# Designing a nanobody against a chagasin domain protein

The target is the proteinase inhibitor I42 chagasin domain-containing protein from Cytophagales.

Target sequence: MKTRLAIALIIITTWSCQQKPKLMGTTIKVGESITHELEGNPTTGYTWQYKAESPEIVKITEEIVSENKDGMVGTPSKFKYKIKGIKSGSTQILFTYQRSWEKDVAPAQTDTLTVNVE

Starting nanobody, numbered sequentially along the chain: QVQLQESGGGLVQPGGSLRLSCAASGSIDGITLMGWYRQVPGKERELVATITSGGYPDFADSARGRFTISRGNAKNTVYLQMNNLKPEDTAVYYCWSHRPGWPGSDTWGQGTQVTVSS

The predicted pose of the binder on its target:
């Protein structure tokens, strides 16, 4: 008479860890700034909009600069974003390239930037 | 939070000129681009011209060479000078401002009618 007892060892590992994911993106110190540039052409009716997931972490300003050269028509503009770290933490910033009157239309382009502030 | 007030529309003969004005008020910090759109009833809005906060103008092909856009010396006022007007320029002209960010939005004026007819 052979009795085999299979003991199932249940290993319950609990991680009570509130670790913030910050492995991707750019890291800056509080008070430091980075520049993020996107290309656009407002004469087509498209502009960049942005939204920070956690807006208290960064301050963002936009400057639109044209690189028009003599004899060139329809030269794209640069949408320059200065992103200043305000408070330690992490945030994503979503940029969308869209016409403001097209509410039911997906953005023509998107861009996502992750900023970690220490 | 931004209010736009247009003026300067009217009736003009072909080949004539008009000057449109737009004054921005309210929460105008963060406006990076202003300009003019036009709309014929039943058709999509069409960009006419834009100007950056730094004073750089740009134009749709239909306006290039005939129209100029400028900023006033004080406050956020934008002018559209329309020369050599044609019947196809007949539309409601809207002042528009671009303020990116969250809650970002584009703001539209009430519109001013431009009619080019004998």

All structures and outcomes here are computed predictions, with no experimental confirmation.

## The CDR loops near target Glu62 and Thr43

Step 1. Binder Thr32 packs against and hydrogen-bonds to target Glu62, while binder Phe59 grazes target Thr43. Is the Thr32Asn, Phe59Leu variant predicted to outperform the starting design?

Result: No, it underperforms, so the start remains the current lead. Asn32 still bonds to Glu62 and Leu59 makes no lasting contact, but binder His98 loses its hydrogen bond to the backbone of target Trp48, a possible cause.

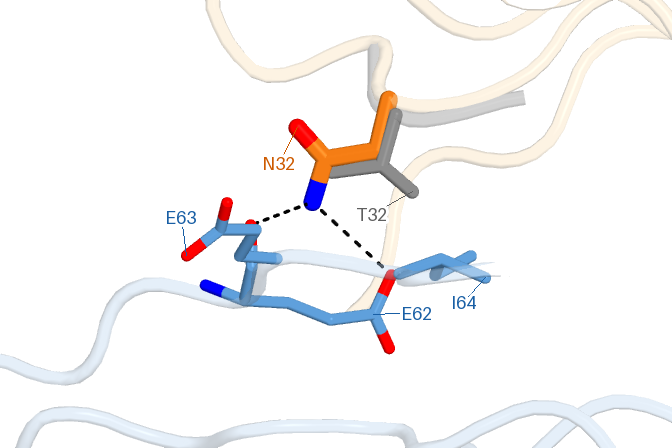
Thr32Asn near target Glu62 and Ile64, with the old side chain gray, the new one orange and target residues blue. These views use one predicted model apiece and draw its polar contacts as dashes; only those that persist from model to model count as bonds in the text.

Step 2. Binder His98 rests on target Thr47 and hydrogen-bonds to Glu62 and the Trp48 backbone; binder Pro103 has no steady contact. Would His98Leu with Pro103Asn tighten or loosen the predicted grip?

Result: Loosen it greatly, leaving no reliable pose. Leucine cannot make histidine's side-chain hydrogen bonds, although removing the proline may also unsettle CDR3.

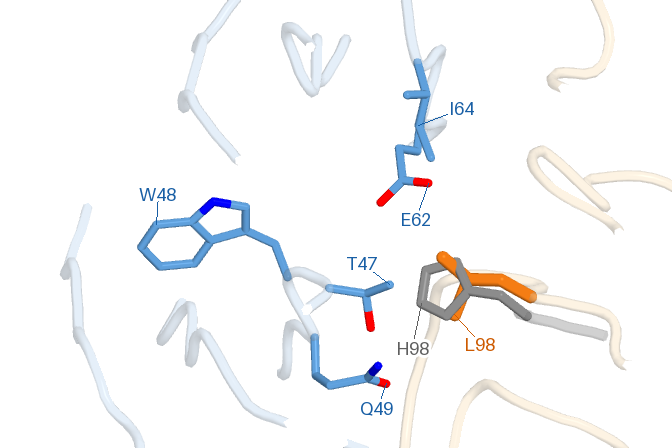
His98Leu beside target Thr47, Trp48 and Glu62.

Step 3. Binder Asp58 lies against target Thr43, which binder Phe59 brushes. Claim: the Asp58Ser, Phe59Leu variant and the current lead are predicted to bind about equally. True or false?

Result: True, and the lead stays. Ser58 grazes target Gly71, and Leu59 bonds to it backbone to backbone. New hydrogen bonds from binder Tyr37, Asp106 and Trp108 bring no net gain. This tolerance of Leu59 casts suspicion on Asn32 in step 1.

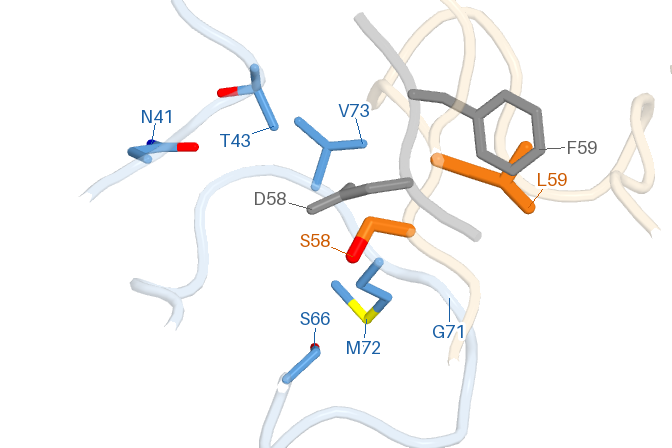
Asp58Ser and Phe59Leu near target Thr43 and Gly71.

## CDR1 and CDR3 along the target's strands

Step 4. Binder Thr32 and Pro100 both touch target Glu62, and the proline also packs against target Tyr50. Should Thr32Ile with Pro100Ala be avoided?

Result: Yes, predicted binding drops sharply, and the complex cannot be placed with confidence. Isoleucine lacks threonine's hydroxyl and alanine lacks proline's rigid ring; either loss could matter.

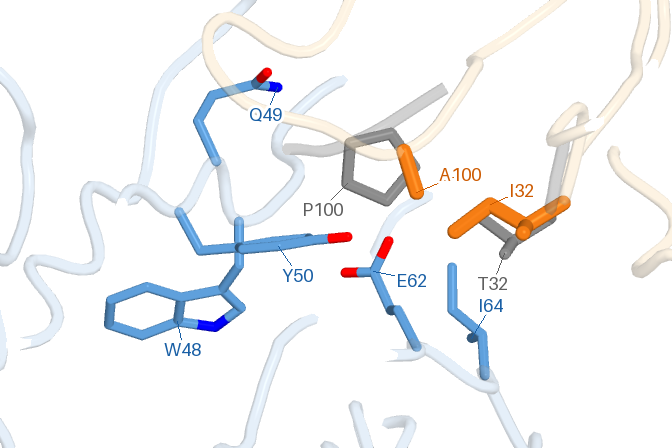
Pro100Ala and Thr32Ile near target Tyr50 and Glu62.

Step 5. Binder Leu33 nestles against target Pro42 and Ile64, while binder Asp106 hydrogen-bonds to target Gln49 and Ser100. Would swapping the current lead for the Leu33Glu, Asp106Glu variant improve predicted binding?

Result: No, it is a major setback, with no dependable pose. Glu33 would bring charge to a hydrophobic patch, and the longer Glu106 may overshoot its partners.

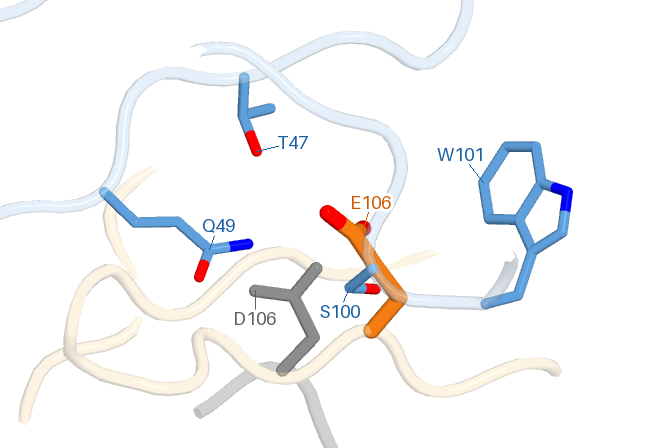
Asp106Glu beside target Gln49 and Ser100.

Step 6. Binder Thr32 bonds to target Glu62, and binder Gly104 skims target Gln49. Does the Thr32Tyr, Gly104His variant outperform the current lead in predicted binding?

Result: No, it falls far behind, and its placement is uncertain. Both replacements put rings where small residues stood, so crowding is plausible.

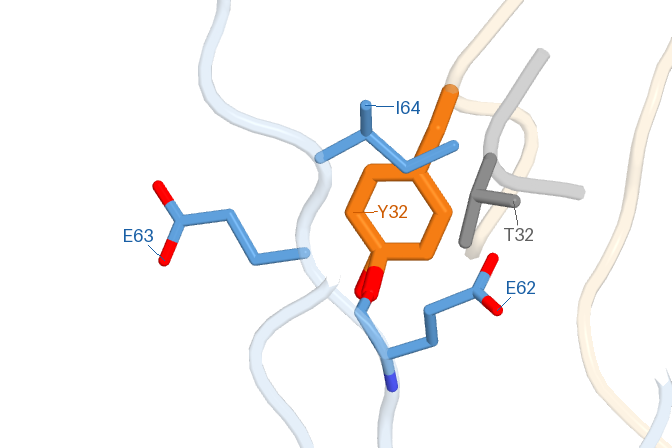
Thr32Tyr near target Glu62 and Ile64.

## The CDR2 edge and the tip of CDR3

Step 7. Binder Ile31 has no stable target contact, and binder Asp58 sits against target Thr43. Would Ile31Met with Asp58Ile tighten or loosen the modelled grip?

Result: Tighten it, and both replacements enter the current lead. Ile58 packs against target Ser66, while Met31 stays clear of the target. A nonpolar side chain at 58 may be easier to bury than a charged one, but Met31 could contribute indirectly.

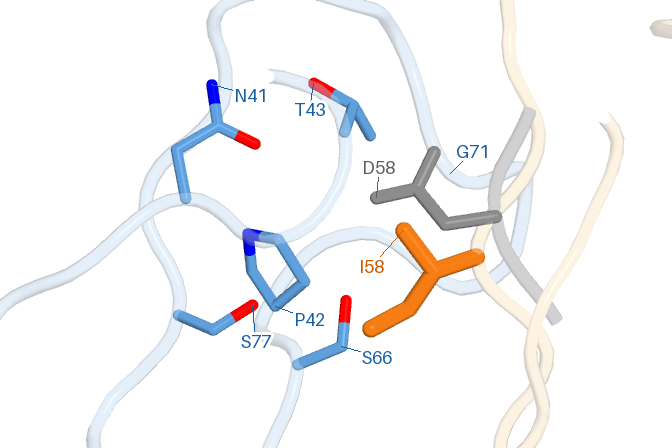
Asp58Ile among target Pro42, Thr43 and Ser66.

Step 8. Binder Pro100 leans on target Tyr50 and Glu62, and binder Gly101 lightly touches target Gln49 and Tyr50. Claim: Pro100Asn with Gly101Ala leaves predicted binding about the same. True or false?

Result: False; it is far worse, and no convincing pose emerges. As in step 4, the proline is gone, suggesting that its ring shapes this turn, though Ala101 may share the blame.

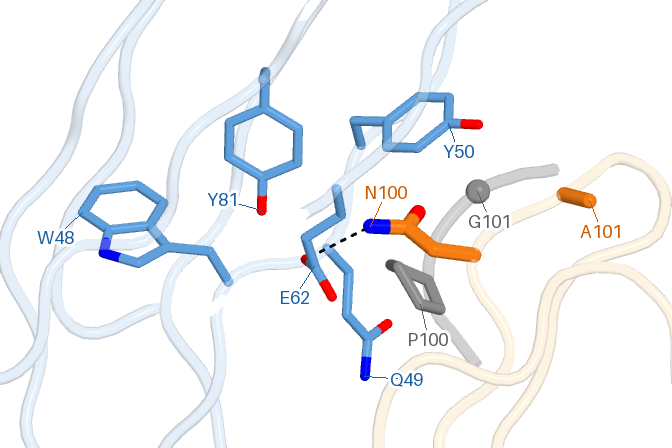
Pro100Asn and Gly101Ala near target Gln49, Tyr50 and Glu62.

Step 9. Binder Pro57 grazes target Gly71. Binder Trp102 covers target Lys51 and shares a backbone hydrogen bond with Tyr50. Should Pro57Thr with Trp102Gly be avoided?

Result: Yes, predicted binding drops. Neither new residue holds a contact, and gains between binder Ile58 and target Pro42, and binder Ser105 and target Gln49, do not compensate. Losing the indole against lysine's aliphatic chain is the likelier cost.

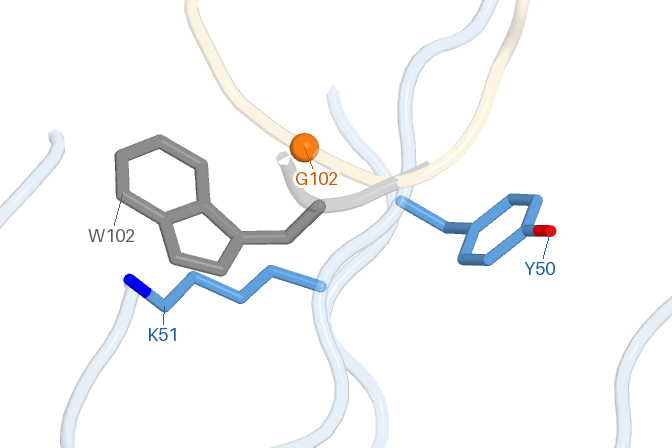
Trp102Gly beside target Tyr50 and Lys51.

## Around target Glu62, Ile64 and Gly71

Step 10. Binder Thr32 bonds to target Glu62, and binder Phe59 now has a backbone hydrogen bond with target Gly71. Would adopting Thr32Pro with Phe59His improve predicted binding?

Result: No, it is a large setback. Pro32 lets go of the target, His59 only brushes target Val73, and binder His98 loses its bonds to target Thr47 and Trp48. Binder Pro100 gains a backbone bond to target Tyr50, but disruption around Glu62 probably outweighs it.

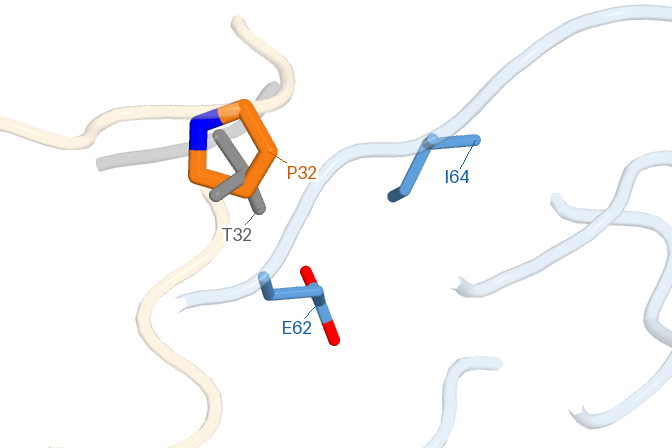
Thr32Pro near target Glu62 and Ile64.

Step 11. Binder Thr52 packs against target Ile64, while binder His98 hydrogen-bonds to target Thr47, Trp48 and Glu62. Is it correct that the Thr52Tyr, His98Asn variant is predicted to beat the current lead?

Result: Incorrect; it does far worse and finds no trustworthy pose. Tyrosine may crowd Ile64. Since neither leucine nor asparagine has served at 98, histidine's shape and polarity may both be needed, though neither replacement came alone.

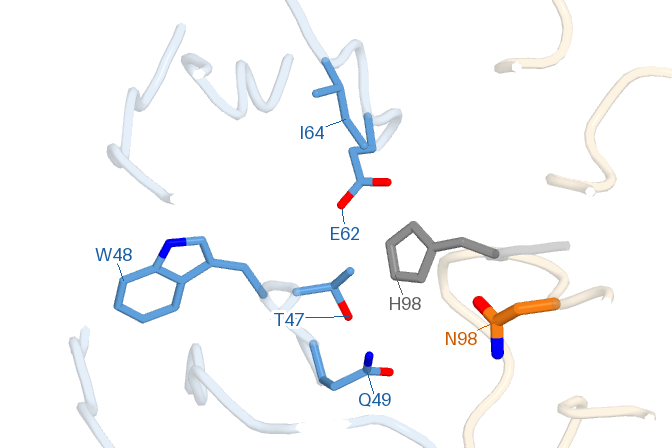
His98Asn beside target Thr47, Trp48 and Glu62.

Step 12. Binder Ile58 touches target Ser66, and binder Trp102 engages target Tyr50 and Lys51. Would Ile58Asn with Trp102Tyr tighten or loosen the predicted grip?

Result: Loosen it considerably. Tyr102 keeps tryptophan's contacts, Asn58 shifts to target Thr43, and binder Thr32 and Gly101 even gain contacts with target Ile64 and Gln49, respectively. The contacts do not explain so large a loss.

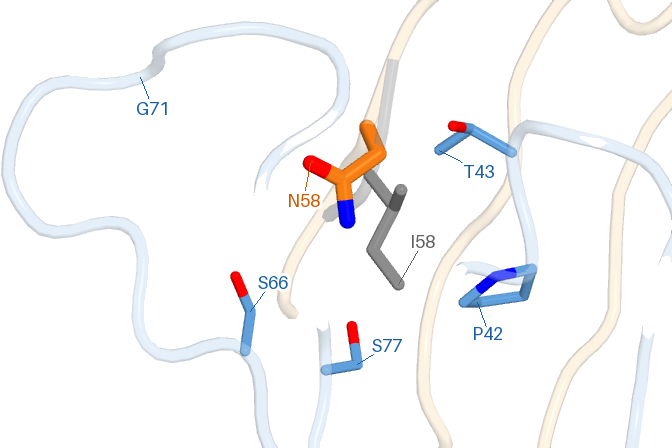
Ile58Asn near target Thr43 and Ser66.

Step 13. Binder Phe59 bonds through its backbone to target Gly71, and binder Gly101 skims target Gln49 and Tyr50. Claim: the Phe59Tyr, Gly101Ser variant matches the current lead in predicted binding. True or false?

Result: True, roughly, so neither replacement is kept. Tyr59 retains the backbone bond, Ser101 packs against Tyr50, and binder Pro100 gains a backbone bond there. These gains may be offset as binder His98 and Asp106 lose their bonds to target Glu62 and Gln49, respectively.

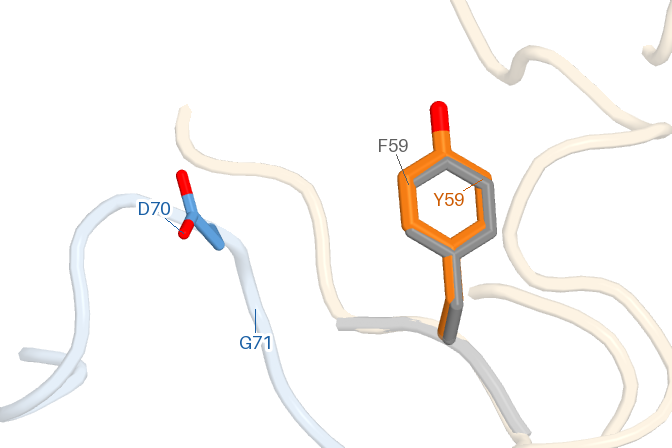
Phe59Tyr beside target Asp70 and Gly71.

## Packing against target Thr47, Tyr50 and Ile64

Step 14. Binder Trp96 rests on target Thr47, and binder Pro100 on target Tyr50 and Glu62. Should Trp96Thr with Pro100Tyr be avoided?

Result: Yes, predicted binding falls steeply, with no well-defined complex. Threonine offers much less packing surface than tryptophan, while tyrosine may not fit the proline's site.

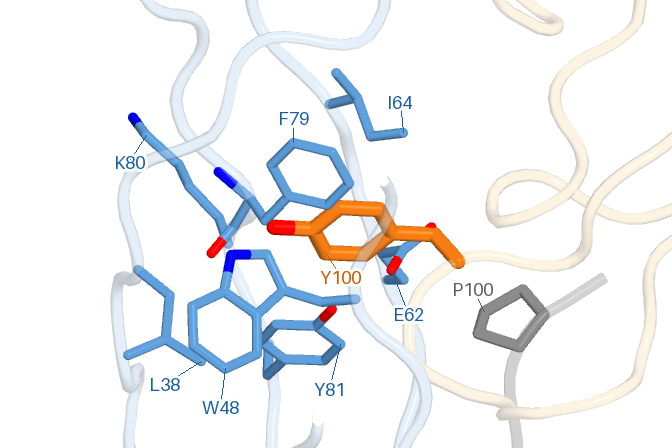
Pro100Tyr, with the variant laid onto the earlier design's pose, near target Trp48, Glu62 and Tyr81.

Step 15. Binder Leu33 spans target Pro42 and Ile64, and binder Pro100 contacts target Tyr50 and Glu62. Would switching to Leu33Val with Pro100Gly improve predicted binding?

Result: No, it is a severe setback. Val33 keeps only Ile64, and Gly100 trades the proline's packing for a backbone bond to Tyr50. Binder His98 packs against Glu62 but loses its bond to target Thr47. The smaller residues probably underfill the interface.

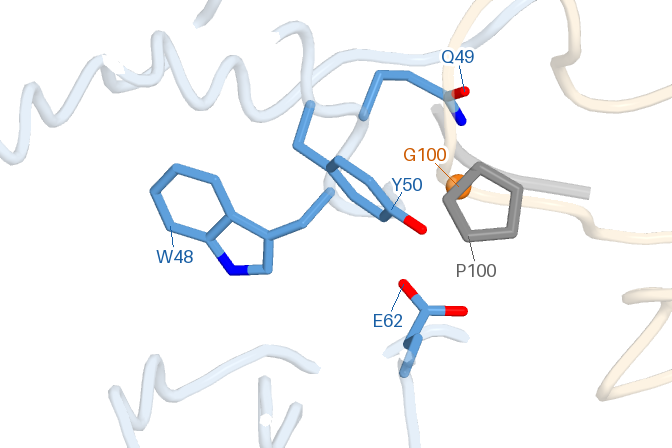
Pro100Gly near target Tyr50 and Glu62.

Step 16. Binder Leu33 and Thr52 both press on target Ile64, with the leucine also reaching Pro42. Is the Leu33Arg, Thr52Met variant expected to outperform the current lead?

Result: No, it underperforms badly, and its docking is unresolved. A long, charged arginine probably suits this hydrophobic patch poorly, and methionine may need more room than position 52 offers.

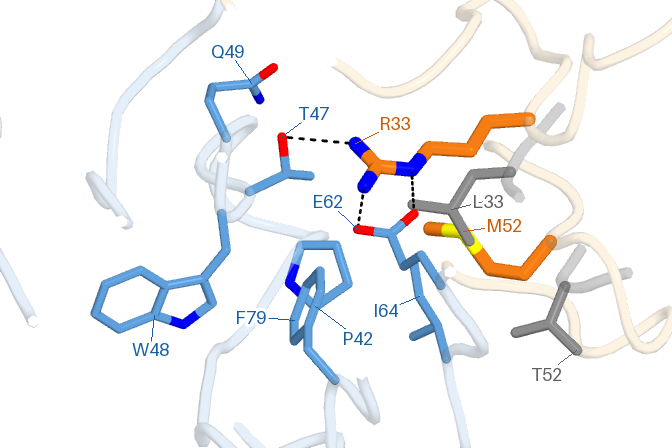
Leu33Arg and Thr52Met near target Pro42, Glu62 and Ile64.

## Contacts at target Tyr50, Glu62 and the Thr43 edge

Step 17. Binder Phe59 has its backbone bond to target Gly71, and binder Gly101 just reaches target Gln49 and Tyr50. Would Phe59Leu with Gly101Asp tighten or loosen the predicted grip?

Result: Tighten it, and both replacements join the current lead. Leu59 gives up Gly71 and grazes target Thr43, Asp101 packs against Tyr50, and binder Pro100 gains a backbone bond there. The bonds from binder His98 to target Glu62 and binder Asp106 to target Gln49 disappear. Because the neutral step 13 shows much the same CDR3 changes, the contacts leave the gain unexplained.

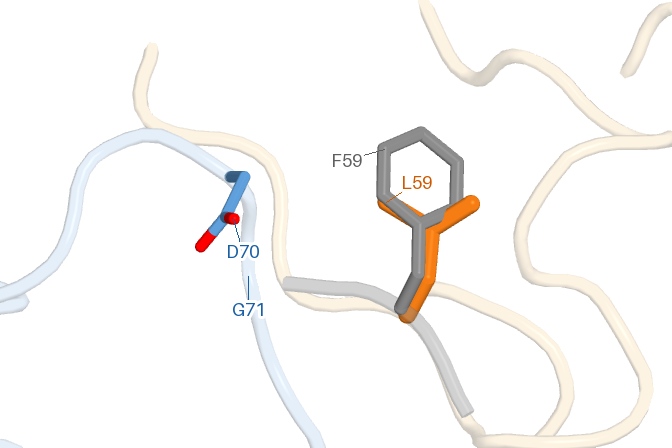
Phe59Leu beside target Asp70 and Gly71.

Step 18. Binder Thr32 still bonds to target Glu62, while binder Ile58 now only brushes target Pro42, Thr43 and Ser77. Claim: Thr32Pro with Ile58Val leaves predicted binding about equal. True or false?

Result: False; it is much worse. Val58 packs against Thr43 and binder His98 regains its bond to Glu62, but Pro32 has no steady contact. Its recurrence from step 10 makes the proline the main suspect.

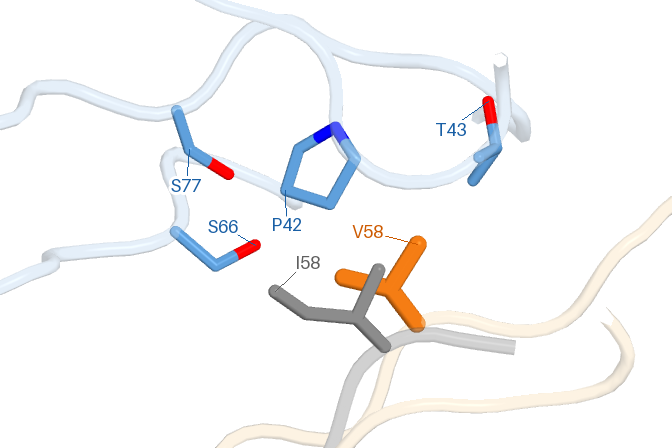
Ile58Val near target Pro42, Thr43 and Ser77.

Step 19. Binder Thr32 and Pro100 both contact target Glu62, and the proline also packs against and bonds to target Tyr50. Should Thr32Asn with Pro100Trp be avoided?

Result: Yes, predicted binding falls heavily, and no credible pose remains. Smaller and larger residues at 100 have all accompanied losses, suggesting that proline's particular shape matters, though Asn32 is also suspect.

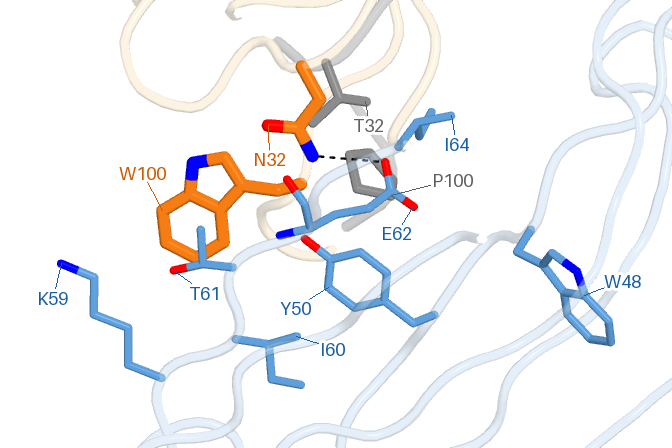
Pro100Trp and Thr32Asn near target Tyr50, Glu62 and Ile64.

## The resulting complex

The best design comes from step 17 and carries Ile31Met, Asp58Ile, Phe59Leu and Gly101Asp. It is predicted to bind far better than the start, with moderate confidence in the interface.

Final sequence: QVQLQESGGGLVQPGGSLRLSCAASGSIDGMTLMGWYRQVPGKERELVATITSGGYPILADSARGRFTISRGNAKNTVYLQMNNLKPEDTAVYYCWSHRPDWPGSDTWGQGTQVTVSS

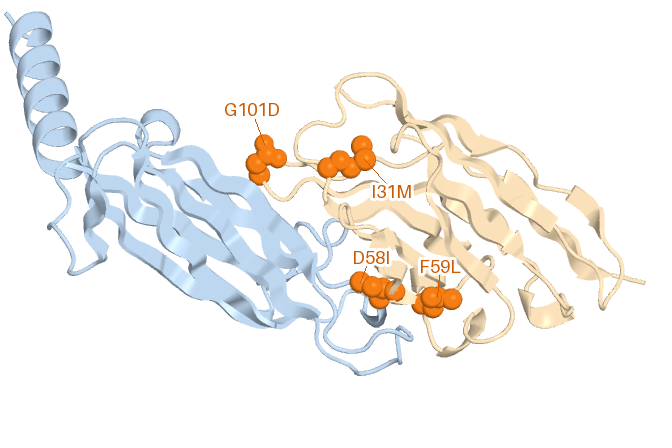
The whole final complex, with the target pale blue, the binder pale orange and side chains that differ from the start as orange spheres.

## What this target wants from a binder

Replacements always came in pairs, so preferences at single positions are inferences.

The predictions favor keeping the binder's central contacts: a small hydroxyl-bearing Thr32 against target Glu62, hydrophobic Leu33 across target Pro42 and Ile64, and compact Thr52 beside Ile64. In CDR3, they favor aromatic Trp96 and hydrogen-bonding His98 around target Thr47 and Trp48, rigid Pro100 against target Tyr50 and Glu62, broad Trp102 over target Lys51, and short, acidic Asp106 at target Ser100.

The modelled framework adds untested contacts: binder Tyr37 and Trp108 pack against target Trp101, binder Leu47 against target Thr43, and binder Asp61 against target Val73. Binder Glu44 forms a salt bridge with target Arg99, though it also lies near the like-charged target Glu102.

The predicted gains come from positions that begin with little or no contact, along with 58, and favor Met31 with Ile58 and Leu59 with Asp101. The predictions argue against charge or a shorter side chain at binder position 33, bulk at 52, shrinking 102, and replacing Thr32, His98 or Pro100.